User: Here are a nucleotidyltransferase from Archaeoglobaceae and a 65-residue minibinder. How does the binder sit on it?

Target: MEKELKVIKEVILEIAEEHGIEVEKVVLFGSRARGDFKEDSDWDILIVTNERLDKNAKSKFILEVRREIVWKLEVPVDVIVVDSNKYGEYEQVYGSVIGQAASEGITV

Starting binder: QRRRLLRLLRRLIRRFIRRIFRFLIYLFLYGDDDDPDDAYYALRFFRNSIIIIKEVFRRYQRANQ

Structure prediction before any mutation:
Amino acid sequence: MEKELKVIKEVILEIAEEHGIEVEKVVLFGSRARGDFKEDSDWDILIVTNERLDKNAKSKFILEVRREIVWKLEVPVDVIVVDSNKYGEYEQVYGSVIGQAASEGITV
Amino acid sequence: QRRRLLRLLRRLIRRFIRRIFRFLIYLFLYGDDDDPDDAYYALRFFRNSIIIIKEVFRRYQRANQ
Repeated sequence: MEKELKVIKEVILEIAEEHGIEVEKVVLFGSRARGDFKEDSDWDILIVTNERLDKNAKSKFILEVRREIVWKLEVPVDVIVVDSNKYGEYEQVYGSVIGQAASEGITV
Repeated sequence: QRRRLLRLLRRLIRRFIRRIFRFLIYLFLYGDDDDPDDAYYALRFFRNSIIIIKEVFRRYQRANQ
């Protein structure tokens, strides 16, 4: 698991730099963070950016991250991107995806 | 390698179908909700998922088997 997370972090940071995006943190959540995963379980990733991205920039960033991770690790990955303000707003909200990531997540 | 790519492709397609069902259930429960941001993000997610599935499928076809 640590080897995969290192690759995931490297991919995210490299692509973020290419897009001029500042990443505050990368959080693994879901079954792999809880430890109740199977070999074929998804990888659920939350990326917290310092600044809000417009809709098109966010979508392009997410696509490129998902593509590169699928290429390098041959696993499906879900990627969610939120800015630091939205992360802070929802990290205490049970039922939200951000709240789930903040509660059970592992900072990569 | 060809069998690993086929397994990956099946996982991607299964997830895609599951997400479509979740989106359709959301539409059924709320009808034609005029919240444009939810529909916009869902369409972008499906478009991007199709791009990734097509790329994996092309790699599967190129695997010399």

Expert: The starting design has no reliably predicted placement. All structures and binding effects here are computed estimates that only experiments could confirm.

User: Verdict on F57Y?

Expert: Neutral, by prediction. The swap adds a hydroxyl in the binder's second helix, but Y57 finds no lasting contact with the target. The starting design remains the current lead.

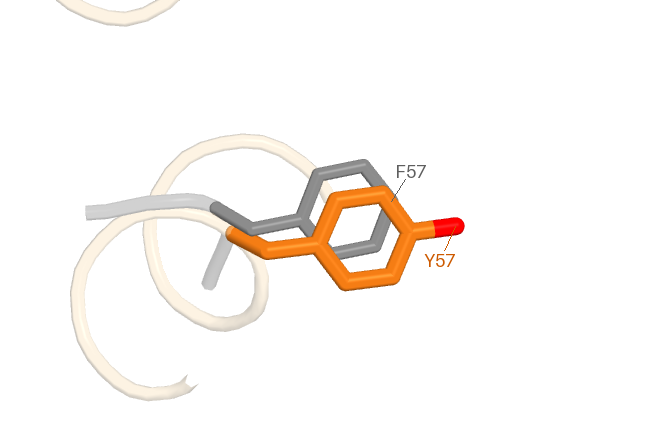
F57Y, with no target residue close enough to draw; close-ups show old side chains in gray, new ones in orange and target residues in blue. Here and below, any dashes link polar atoms that lie close in one sampled model; the text goes by what most predictions agree on, which may be fewer bonds.

User: What does R11M do to affinity?

Expert: It leaves predicted affinity alone. Removing this charge from the first helix still gives no dependable placement, so the swap is dropped.

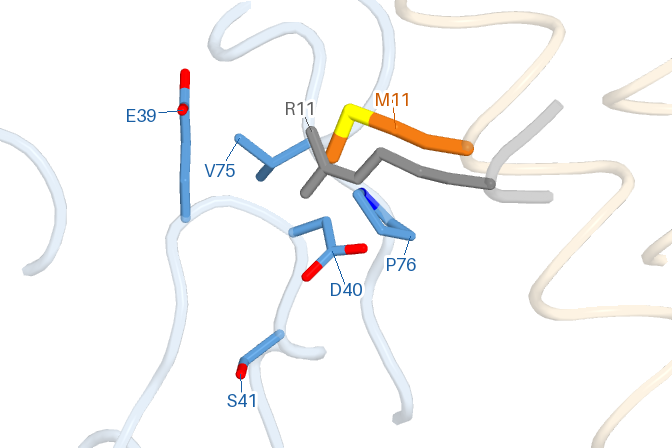
R11M with target E39, D40 and P76.

User: How does binding shift, if at all, with R4Y?

Expert: It shifts downward in the model. An aromatic ring replaces a positive charge early in the first helix, but neither version docks convincingly, so contacts can't explain the loss.

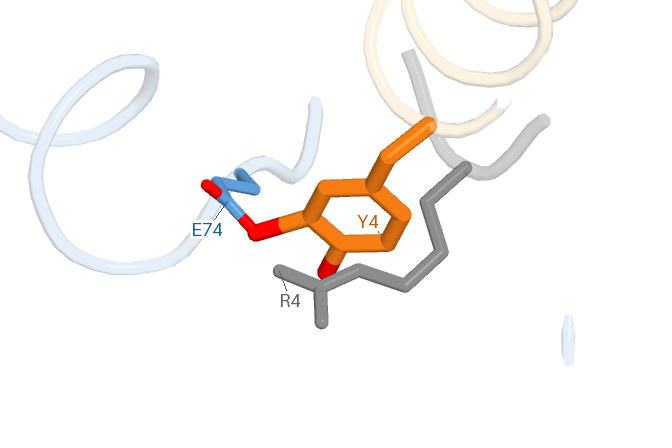
R4Y with target E74.

User: Would L8D hurt the binder's grip?

Expert: Yes, it is expected to weaken binding. Aspartate is less greasy than leucine and less suited to a helix, though without a settled pose any cause is a guess.

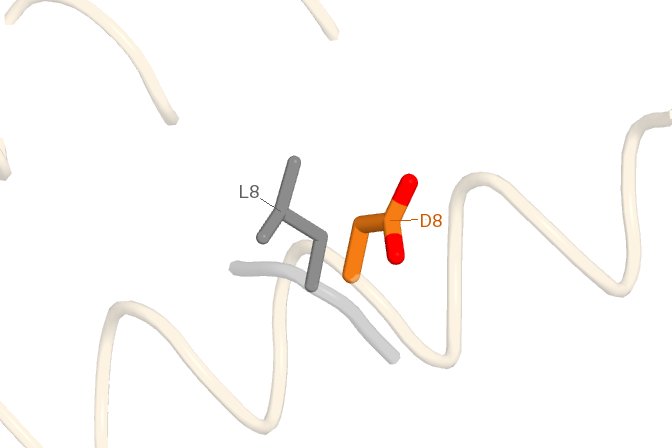
L8D, with the old binder laid onto the new pose and no target residue close enough to draw.

User: Does the R15Q variant bind less well than the current lead?

Expert: No, it is predicted to bind better, and becomes the current lead. A definite pose emerges, with Q15 in the first helix resting against target D42 and P76 and hydrogen-bonding to the backbone of V77. Arginine may have been too long or too positive for this spot near target R66.

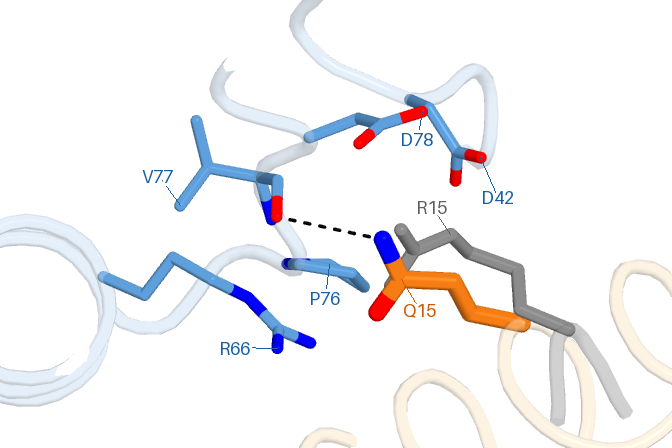
R15Q with target D42, R66, P76 and V77.

User: Is E55N something I'd regret ordering?

Expert: Not really; computed binding is unchanged. Binder E55, in the second helix, forms a salt bridge with target R67, whereas asparagine only grazes R67 and W71. Binder R59 gains bonds to target E74 and the W71 backbone, perhaps offsetting that and some lost packing. The current lead stays.

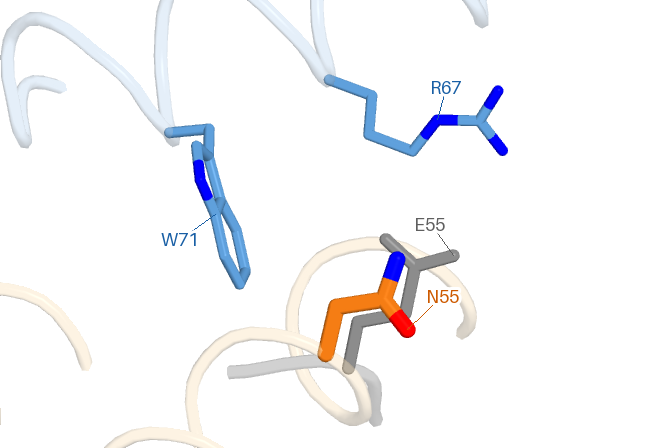
E55N with target R67 and W71.

User: Verdict on L12D?

Expert: Strongly detrimental, by prediction. Binder L12 lies against target V70 and P76, and with aspartate the pose becomes uncertain. Burying a charge on that nonpolar patch is probably costly.

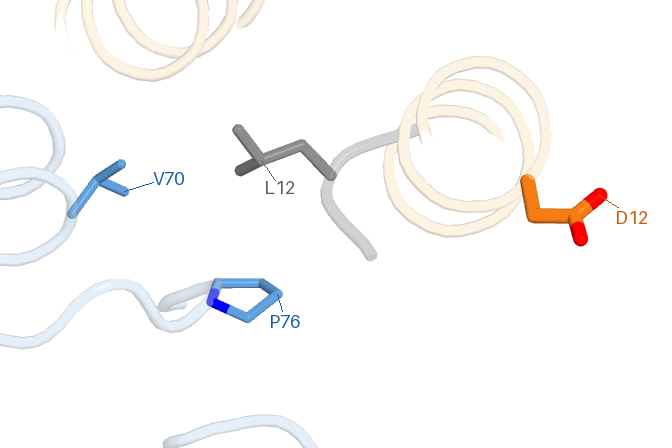
L12D laid onto the earlier design's pose, with target V70 and P76.

User: What does L8R do to affinity?

Expert: It sharply reduces predicted affinity. Binder L8, one helical turn from L12, nestles against target V70, E74 and V75. Arginine might seem a partner for E74, yet the binder loses its clear placement, suggesting the nonpolar fit matters more.

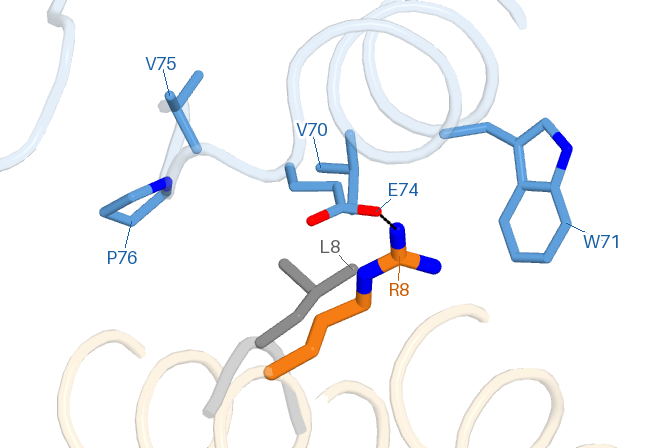
L8R with target V70, E74 and V75.

User: How does binding shift with Q15D?

Expert: It doesn't shift appreciably in the model, so Q15 stays. Aspartate keeps the contact with target P76, loses the V77 hydrogen bond and sits near the like-charged D42. That tolerance suggests the earlier gain owed more to removing arginine than to glutamine's bond.

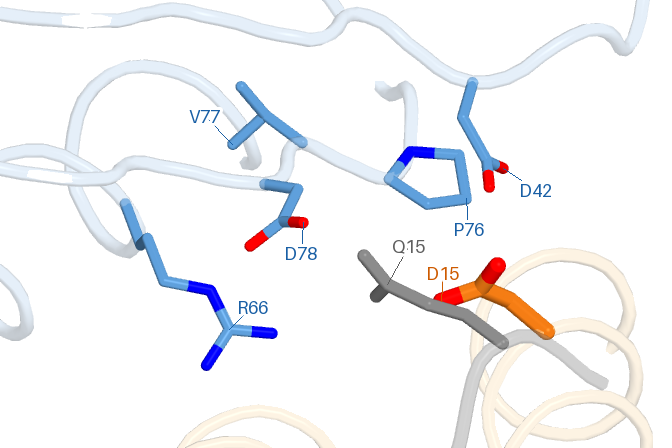
Q15D with target D42, P76 and V77.

User: Would L8D hurt the grip of the current lead?

Expert: Yes, it is expected to weaken it greatly. Leucine's contacts with target V70, E74 and V75 give way to an unresolved pose. Both charges fail here, which points to a need for a hydrophobic side chain.

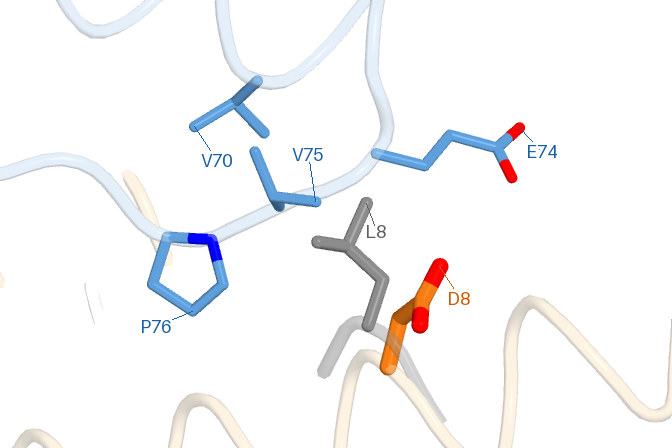
L8D laid onto the earlier design's pose, with target V70, E74 and V75.

User: Does the R44V variant bind less well than the current lead?

Expert: No, it is predicted to bind better, and is carried forward. In the second helix, arginine's hydrogen bond to target S59 is exchanged for valine packing against I62, while binder Q15 gains a hydrogen bond to target R66. A compact nonpolar group plausibly suits this target helix, which is already rich in positive charge.

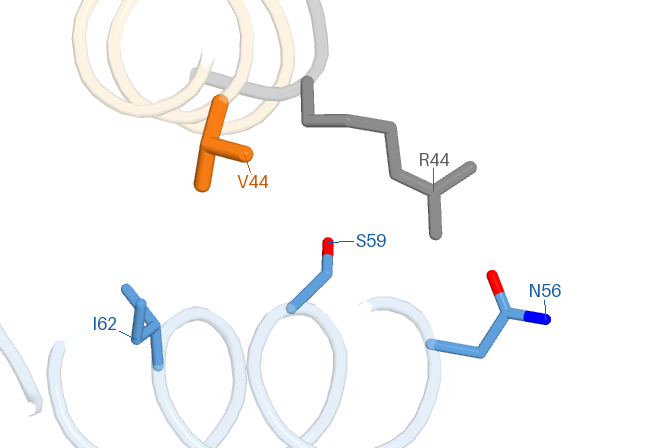
R44V with target S59 and I62.

User: Would I regret ordering F45W?

Expert: Not really; computed binding holds level. Binder F45 leans on target R66 and D78. Tryptophan still leans on R66 and hydrogen-bonds to D78, but the bonds to R66 from binder Q15 and the position 45 backbone disappear. It looks like an even trade, and F45 stays.

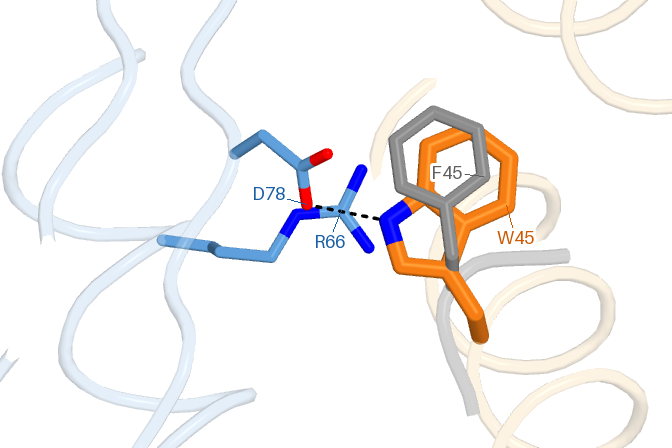
F45W with target R66 and D78.

User: Verdict on L12F?

Expert: Highly detrimental, by prediction. Phenylalanine touches target V70 and P76 just as leucine does. Binder Q15 loses its bond to R66, but that happens harmlessly with F45W, so the contacts don't explain the drop. The ring may simply fit poorly.

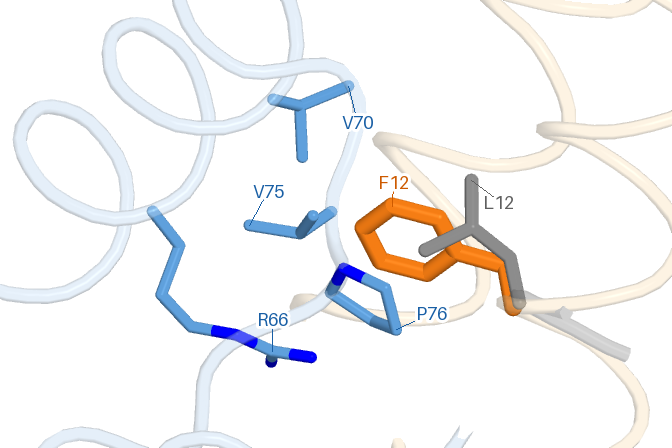
L12F with target V70 and P76.

User: What does S49Y do to affinity?

Expert: It reduces predicted affinity. Binder S49 hydrogen-bonds to target R66, whereas tyrosine lies against R66 and bonds to D78. Binder F45 and V56 lose their packing on target R66 and W71 respectively, so the bulk probably unseats the second helix.

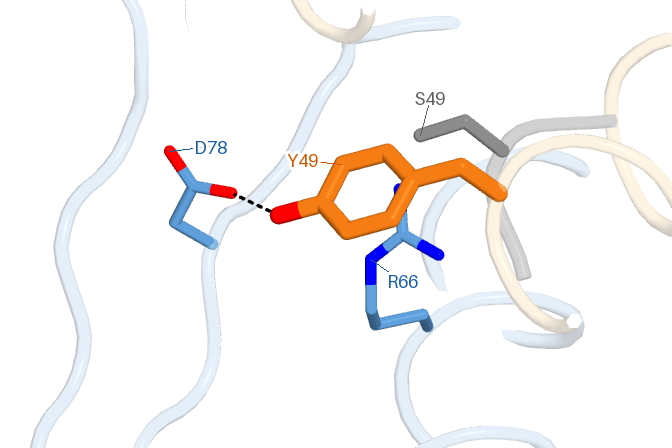
S49Y with target R66 and D78.

User: How does binding shift with Y41R?

Expert: It shifts upward in the model, giving a new current lead. Arginine keeps tyrosine's packing on target I80 but gives up hydrogen bonds to K58 and the V81 backbone. Although it sits near the positive K86, binder D35 in the loop gains a salt bridge to that lysine, and binder R11 meets target D40. The benefit may therefore be indirect.

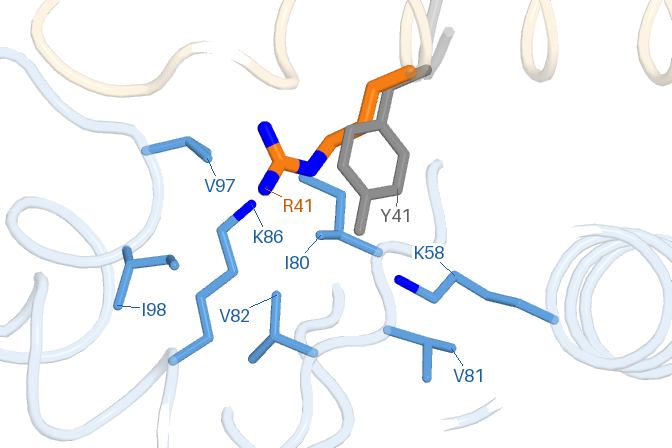
Y41R with target K58, I80, V81 and K86.

User: Would R41K hurt the grip?

Expert: Yes, it is expected to weaken binding. Lysine remains near target K86 but loses I80. Binder D35 and D37 also lose their salt bridges to K86, and D35 leaves target Y90. Arginine's reach and flat tip seem to supply something that charge alone cannot.

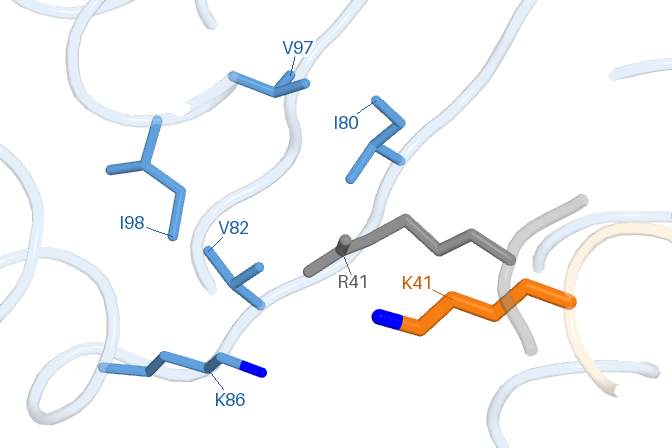
R41K with target I80 and K86.

User: Does the Y40F variant bind less well than the current lead?

Expert: No, it is predicted to bind better, and takes over. Either ring rests on target K55, so the hydroxyl appears unnecessary. Binder R41 gains packing on target V97 and V44 on I62, while R11 loses its packing on D40. The second helix may seat more snugly.

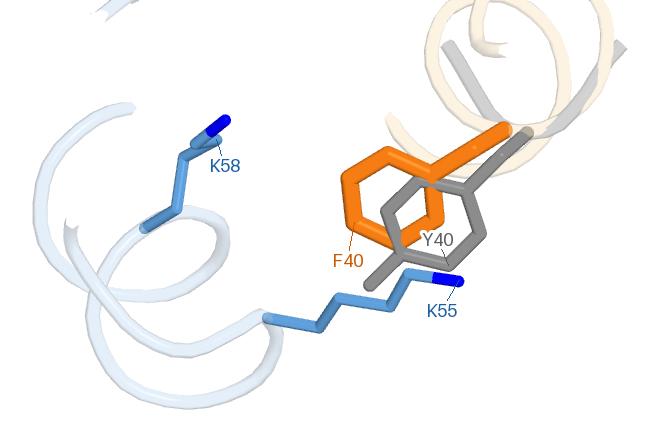
Y40F with target K55 and K58.

User: Is I50T something I'd regret ordering?

Expert: Not really; computed binding is about the same. Neither side chain at this second-helix position holds a contact with the target, and packing elsewhere is merely reshuffled. I50 stays.

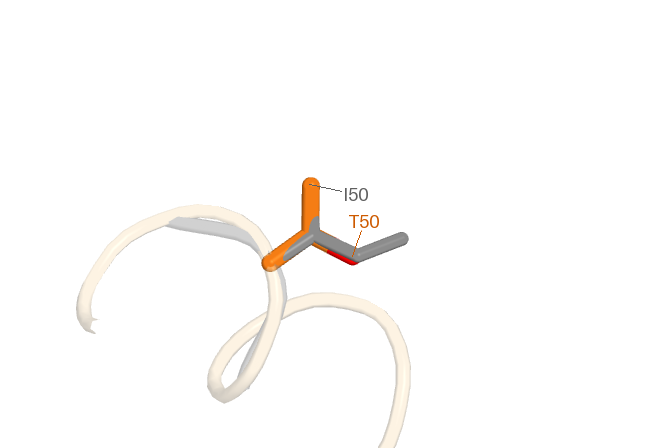
I50T, with no target residue close enough to draw.

User: Which design comes out best?

Expert: The one carrying R15Q/Y40F/Y41R/R44V. It is predicted to bind far better than the start, with a confidently modelled interface.

Final binder: QRRRLLRLLRRLIRQFIRRIFRFLIYLFLYGDDDDPDDAFRALVFFRNSIIIIKEVFRRYQRANQ

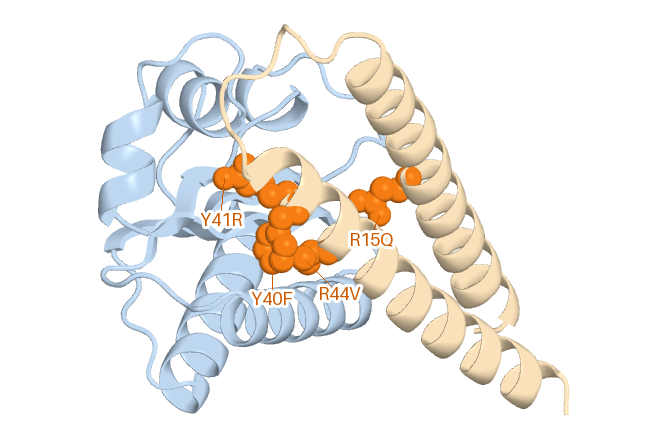
The final complex, with the target pale blue, the binder pale orange and the changed side chains as orange spheres.

User: So what does this target want from a binder?

Expert: The predictions favor leucines at binder positions 8 and 12, covering the target's V70, V75 and P76 patch. Charges there are heavily penalized, as is phenylalanine at 12. Position 15 does better with glutamine or aspartate than with arginine.

Along the second helix, they favor phenylalanine at 40 against target K55, arginine over lysine or tyrosine at 41 against I80, and a compact valine at 44 against I62. Beside target R66, either tested aromatic serves at 45, while 49 prefers a small serine to a bulky tyrosine.

Modelled salt bridges surround this core: binder R4, R14, R18 and R19 pair with target E74, D40, D42 and D78, and binder D35 and D37 with K86. Most are untested individually, and the bridge from binder E55 appears dispensable. Positions 50 and 57 tolerate the swaps tried, so the predictions favor concentrating on close-fitting nonpolar contacts and keeping charge and excess bulk out of the leucine patch.